# Designing an antibody Fv against an SRPBCC family protein

The target is an SRPBCC family protein from a Solirubrobacterales bacterium.

Target sequence: MRTFTAHATAASGPHEVVQLLTDPDAIARWAPIPFEVLELDKRQLYPGATVRVRGQLAGQSAEFSVHVLEVSDERLTLVAQGPISIDVEYQLAPARGGSAIRASVSVLGHGLIGRLLAKATEALLAAGALQSSLNRLASQPQTAIAA

Starting heavy (HC) and light (LC) chains, each numbered sequentially: VH: QVQLVQSGAEVKKPGASVKVSCKASGYLFTSGRLSWVRQAPGQGLEWMGVIDYDGDTQYAQKLQGRVTMTTDTSTSTAYMELRSLRSDDTAVYYCARKIVFDAFVWGQGTTVTVSS VL: DIQMTQSPSSLSASVGDRVTITCRASEDIDDDLSWYQQKPGKAPKLLIYAADTLNTGVPSRFSGSGSGTDFTLTISSLQPEDFATYYCQQFQGPLTFGQGTKLEIK

Here is the predicted structure of the unmutated complex.
């Protein structure tokens, strides 16, 4: 299983970054793929939450059940389960003037179709999709003023 | 928040079978891989096999033919059955569930003693 | 199958010492390596995952480093409660474990 990692520094503190990681409207602004929330019982993600989404992966529409495991000012973890399984982790630490952020993603597919989708998803990650998404996340609220 | 609770200790005679259960709480029973690992007294950890969320299994070569791993999604319970028990199967048996990446949560262990 | 070789197999050290345990994989496993602590009669306890990520609740004196084939667990200032056996585990295929390092406090 290959893990893709990206790093960025945000001007916001860890608490503010967690707000961007747990707010579906904010996630839509920085996420690496288009998605639609199908089923969500609260406005924010929380430990133990399950969210149904429809996302676009390698040109294909697919449904996922997103299971939120940990949410804190230090870490957010979740697993998206669909035709492939996607593990996601964000690690947050205070840094001079804001936060240091590490994002990690791994993908697992089963059967012929699942393995092909997983390979295609890994190709997008290898092309820099995770780093680009993390850069968008890290630039929330601060870059809007300068532009 | 994921917890794995295993069935109680077992004492068996050589030639018998044992079936150990592992009940999961929280979201994760149907969404990932559950591994079984055993540890003989004074020895290291030995992987026995894995079962995926779709029921696919892979077993350690030395156990192939003697082990069966199954799940019951209605009860969030996984089972490991080891047949034709021998004295060197005496061990603590663990279930371990991948939660994210290579982070695992472990059951408390089930002691299986095989003696004449 | 990926084989994991731990060293040393046993180690004696004093409270306050810096302790280093190494693990070598038979092939490149990227950062798919975990470290566990196991005390007698207990299930293994996850310390480090993804080679260098400290699990929630684990004291900061524990750290992990490495990638590829060579990995290190470090305890920066040994405490009495750190007496245990330590295992590395890889996750690239059938899980395999190092043979363990028994850490004894002098």
């Amino acid at each position: 299983m290959r893990t893709f990692t990206a790093h960025a520094t945000a001007a916001s503190g860890p608490h503010e970054v967690v707000q961007l990681l747990t707010d579906p409207d904010a996630i839509a602004r920085w996420a690496p793929i288009p998605f639609e929330v199908l089923e969500l019982d609260k406005r924010q993600l929380y430990p133990g939450a399950t969210v149904r989404v429809r996302g676009q992966l390698a040109g294909q529409s697919a449904e996922f059940s997103v299971h939120v495991l940990e949410v804190s000012d230090e870490r957010l973890t979740l697993v998206a389960q669909g035709p492939i399984s996607i593990d996601v982790e964000y690690q947050l630490a205070p840094a001079r003037g804001g936060s240091a952020i590490r994002a990690s993603v791994s993908v697992l597919g089963h059967g012929l179709i699942g393995r092909l989708l997983a390979k295609a998803t890994e190709a997008l990650l290898a092309a820099g999709a995770l780093q680009s998404s993390l850069n968008r996340l890290a630039s929330q609220p601060q870059t809007a003023i300068a532009a | 928040q994921v917890q794995l609770v295993q069935s109680g200790a077992e004492v068996k005679k050589p030639g018998a079978s044992v079936k150990v259960s592992c009940k999961a709480s929280g979201y994760l029973f149907t969404s990932g891989r559950l591994s079984w690992v055993r540890q003989a007294p004074g020895q290291g950890l030995e992987w026995m096999g894995v079962i995926d969320y779709d029921g696919d299994t892979q077993y350690a070569q030395k156990l192939q033919g003697r082990v069966t791993m199954t799940t019951d999604t209605s009860t969030s319970t996984a089972y490991m059955e080891l047949r034709s028990l021998r004295s060197d199967d005496t061990a603590v048996y663990y279930c371990a569930r991948k939660i994210v990446f290579d982070a695992f949560v472990w059951g408390q262990g089930t002691t299986v003693t095989v003696s004449s | 199958d990926i084989q994991m070789t731990q060293s040393p197999s046993s180690l004696s050290a004093s409270v306050g010492d810096r302790v280093t345990i190494t693990c070598r994989a038979s092939e490149d496993i990227d950062d798919d390596l975990s470290w566990y602590q196991q005390k007698p009669g207990k299930a293994p306890k996850l310390l480090i995952y993804a080679a260098d990520t400290l699990n929630t609740g684990v004291p900061s004196r524990f750290s992990g480093s490495g990638s590829g084939t060579d990995f290190t667990l470090t305890i920066s200032s040994l405490q009495p409660e750190d007496f245990a056996t330590y295992y590395c585990q890889q996750f690239q295929g059938p899980l395999t474990f190092g043979q363990g390092t028994k850490l004894e406090i002098k």

All structures and binding changes here are computed predictions, unconfirmed by measurement.

## CDR-H3 and the target's strands

What does F to D at HC position 101 do?

Result: It is predicted to destabilize the complex greatly. F101 lies against target T3, D87, V88, E89 and S104 through S106, and its backbone hydrogen-bonds to D87. Aspartate yields no reliable pose, plausibly because it replaces a broad ring with negative charge near acidic residues.

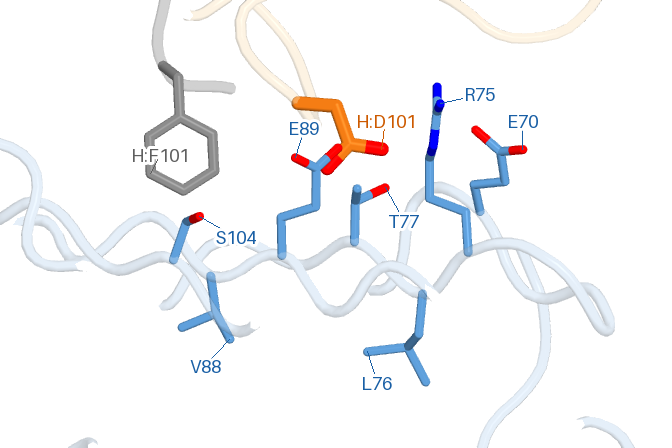
HC F101D overlaid on the parent pose near target V88, E89 and S104, with the old side chain gray, the new orange and target residues blue. Only one of the repeated predictions is pictured each time, with dashes for its possible hydrogen bonds; the text counts only contacts that most of the models share.

How does F to A at HC position 101 fare?

Result: Again, strong destabilization is predicted, with no dependable pose. Alanine is uncharged, so losing the ring's packing appears costly in itself.

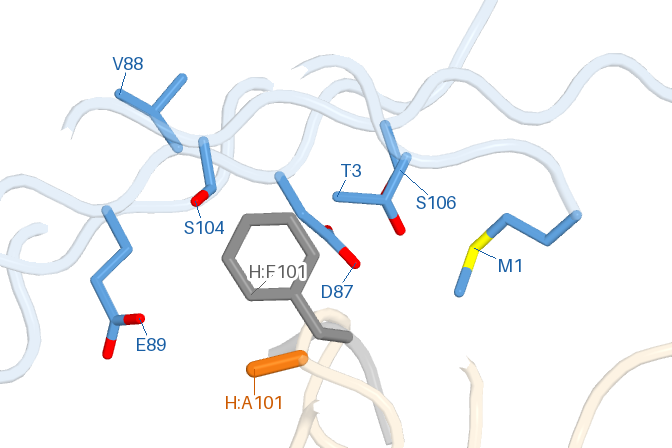
HC F101A overlaid on the parent pose near target T3, D87 and S106.

## The light chain contacts

What follows from D to E at LC position 52, in CDR-L2?

Result: The mutation is predicted to destabilize the complex sharply. D52 forms a salt bridge with target R102, whereas the glutamate design cannot be placed reliably. The charge is unchanged, so side-chain length probably matters.

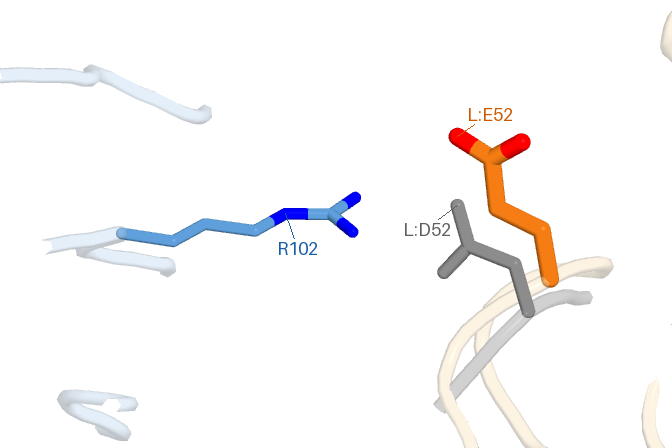
LC D52E beside target R102.

What about D to S at LC position 32 with N to Q at LC position 55?

Result: Predicted stability is essentially unchanged, and the parent sequence stays. Before and after, position 32 only grazes target M1 and position 55 only grazes target R75.

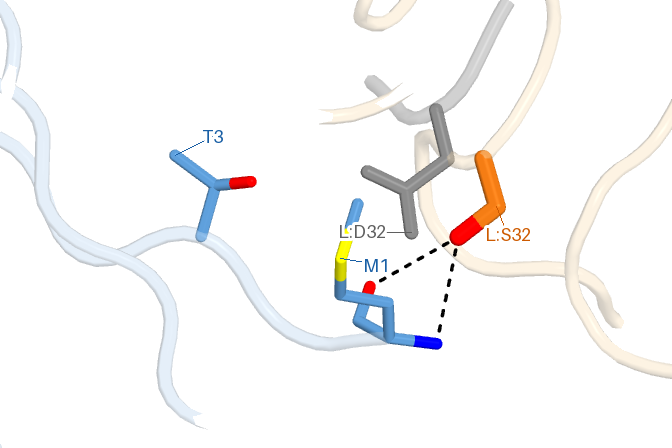
LC D32S near target M1 and T3.

What happens with Y to H at LC framework position 49?

Result: This is predicted to destabilize the complex severely. Y49 hydrogen-bonds to target R75 and E89 and rests against E89. Histidine gives no trustworthy pose, perhaps because it lacks the reach of tyrosine's hydroxyl.

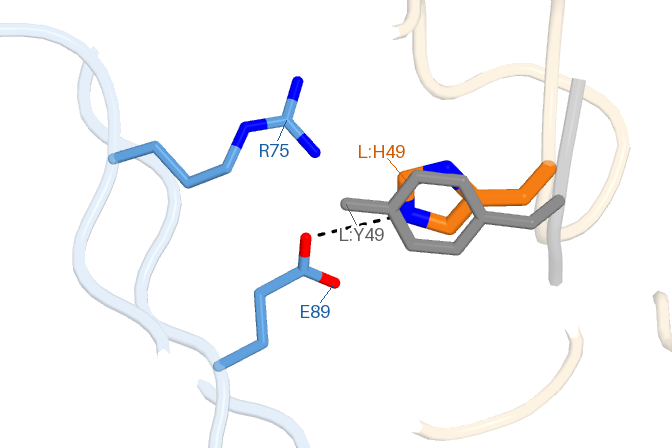
LC Y49H with target R75 and E89.

## CDR-H3 near target L69

What is the effect of V to I at HC position 100?

Result: It is predicted to stabilize the complex, and this design becomes the parent sequence. Valine contacts target L69 and D87; isoleucine also reaches T77 and V79, suggesting that its extra carbon fills nonpolar space. HC I99 gains contact with L69, while HC S31 and F101 lose packing against target Q81 and T3, respectively.

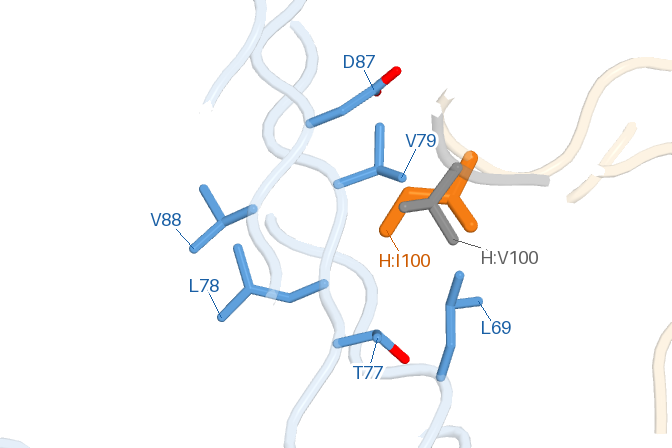
HC V100I among target L69, T77, V79 and D87.

## The light chain loops

How does T to V at LC position 53, with T to N at LC position 56, compare?

Result: The pair is predicted to destabilize the complex. Either residue at 53 only brushes target R75, E89 and Q91. Position 56 trades a hydrogen bond to target E70 for simple packing, and LC D52 loses its salt bridge to target R102. These polar losses may explain the outcome, but neither mutation can be singled out.

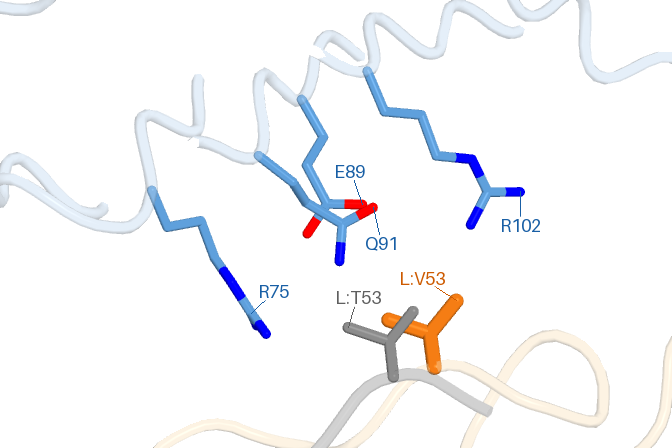
LC T53V near target R75, E89, Q91 and R102.

What comes of D to S at LC position 32 with Q to D at LC position 92?

Result: Together they are predicted to stabilize the complex, and both enter the parent sequence. In the parent model, D32 packs against target M1 and hydrogen-bonds to its backbone; serine keeps only the bond. Q92 grazes M1, while aspartate has no consistent contact. LC D31 gains a hydrogen bond to target T3, and HC I99 loses its packing with target L69. The contacts do not clearly explain the gain or assign it to either mutation.

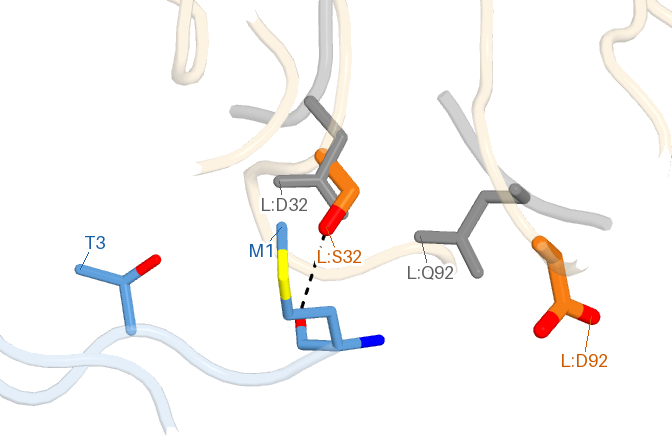
LC D32S and Q92D near target M1 and T3.

## Around the target's N-terminus and neighboring strands

What does D to Q at HC position 102, in CDR-H3, do?

Result: Destabilization of the complex is predicted. Both side chains merely skim target M1, though LC Y49 stops packing against target E89. The local contacts offer no clear cause.

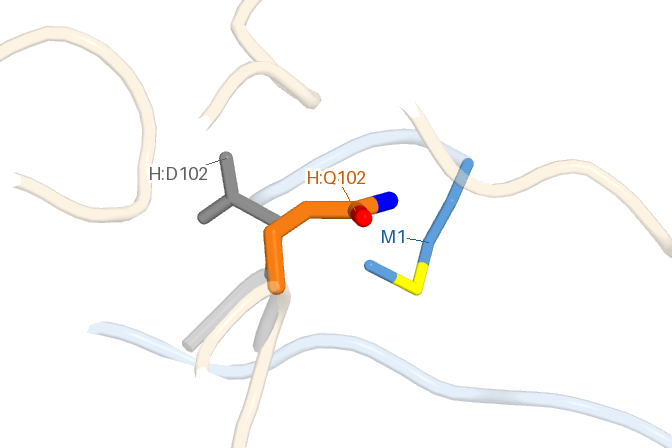
HC D102Q near target M1.

What happens when F to H at HC position 101 accompanies D to N at LC position 31?

Result: The combination is predicted to stabilize the complex and becomes the parent sequence. H101 gives up packing with target V88 and E89 but keeps the ring's other contacts and the backbone bond to D87. It adds hydrogen bonds to target S104 and S106, whose hydroxyls suit a polar ring. LC D31 hydrogen-bonds to target T3; asparagine bonds to T3's backbone and packs against the residue.

Elsewhere, HC F29 gains contact with target L69, LC A50 with T3, and LC T53 bonds to R102. HC I100 loses target L69 and V79, and LC S32 loses its bond to M1. Credit belongs to the pair.

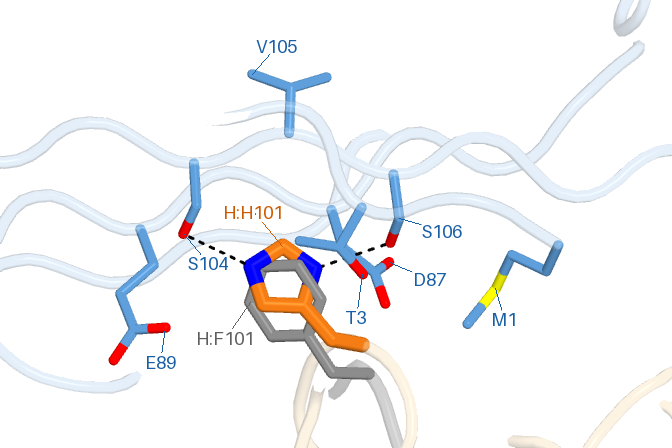
HC F101H with target T3, D87, S104 and S106.

How does N to S at LC position 31 fare?

Result: It is predicted to destabilize the complex. Serine, probably too short, loses the packing and backbone bond with target T3. A new salt bridge from LC D30 to target R2 apparently does not compensate.

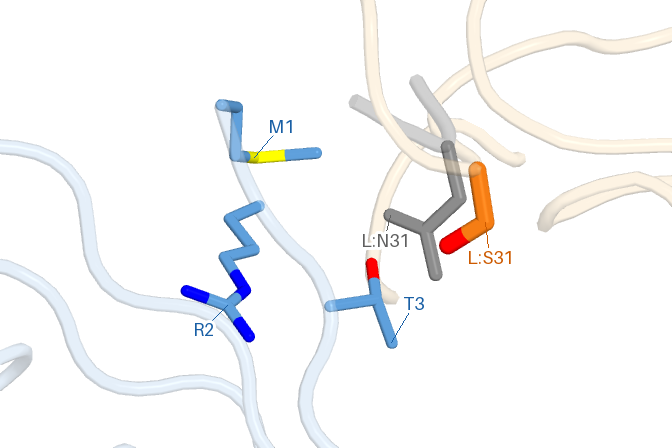
LC N31S near target M1, R2 and T3.

What about I to V at HC position 99 with H to N at HC position 101?

Result: These mutations are predicted to destabilize the complex greatly. Position 99 only skims target L69 and V79 either way. N101 retains T3 contact and bonds to D87 and S106 on the target, but loses the S104 bond and the strand packing. HC F29 loses target H67 and L69, and LC F91 loses L108, while LC T56 gains a bond to R75. Removing the ring is a plausible cause, though not isolated.

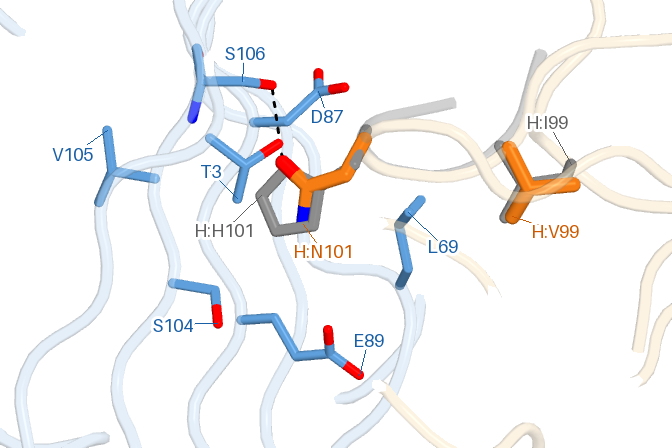
HC H101N and I99V with target T3, L69, D87 and S106.

What is the effect of H to L at HC position 101?

Result: Leucine is predicted to destabilize the complex. It covers the same target residues plus E89, but its side chain cannot hydrogen-bond to S104 or S106. HC D102 gains packing with target M1, and LC F91 loses L108. Bulk alone seems less suitable than a polar ring.

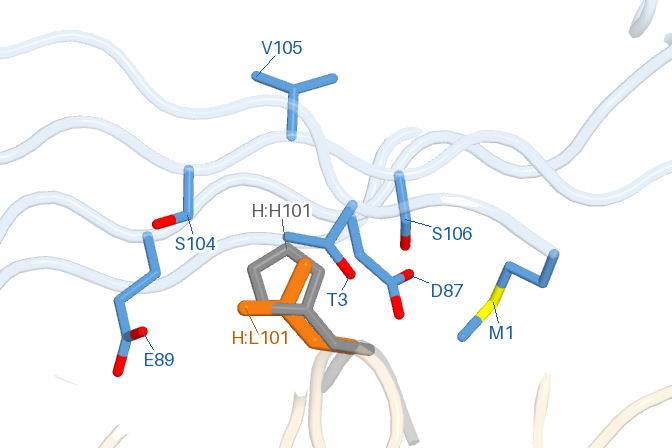
HC H101L with target E89, S104 and S106.

## CDR-H1 and target Q81

What follows from S to N at HC position 31?

Result: Predicted stability stays about level, so the parent sequence is kept. Serine hydrogen-bonds to target Q81, and N31 does so through its backbone, which may explain the tolerance. HC F29 loses contact with target L69.

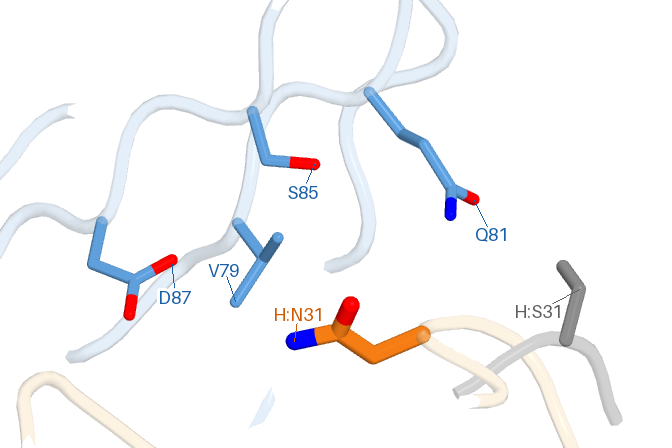
HC S31N near target V79 and Q81, with the parent overlaid on the new pose.

## What the target wants from a binder

The best design carries HC V100I and F101H with LC D31N, D32S and Q92D. It is predicted to form a much more stable complex than the starting antibody, with a confidently modelled interface.

Its sequences: VH: QVQLVQSGAEVKKPGASVKVSCKASGYLFTSGRLSWVRQAPGQGLEWMGVIDYDGDTQYAQKLQGRVTMTTDTSTSTAYMELRSLRSDDTAVYYCARKIIHDAFVWGQGTTVTVSS VL: DIQMTQSPSSLSASVGDRVTITCRASEDIDNSLSWYQQKPGKAPKLLIYAADTLNTGVPSRFSGSGSGTDFTLTISSLQPEDFATYYCQQFDGPLTFGQGTKLEIK

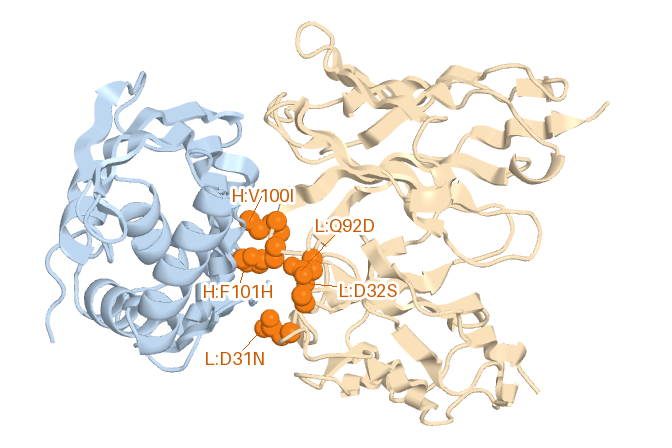
The final complex, with the target pale blue, the binder pale orange and mutated side chains as orange spheres.

The predictions favor a ring at HC 101, ideally histidine, which packs across the strands and bonds to target S104 and S106. They prefer isoleucine to valine at HC 100, beside target T77 and D87. On the LC, they favor asparagine at 31 for target T3, tyrosine at 49 for R75 and E89, and aspartate at 52 for R102.

Other modelled contacts go untested: HC K98 pairs with target D87, HC Y27 and F29 cover L69, HC R33, D52 and Y53 meet H110, and LC F91 lies against M1 and L108.

The predictions disfavor small or acidic residues at HC 101, shorter side chains at LC 31 or 49, lengthening LC D52, and glutamine at HC 102.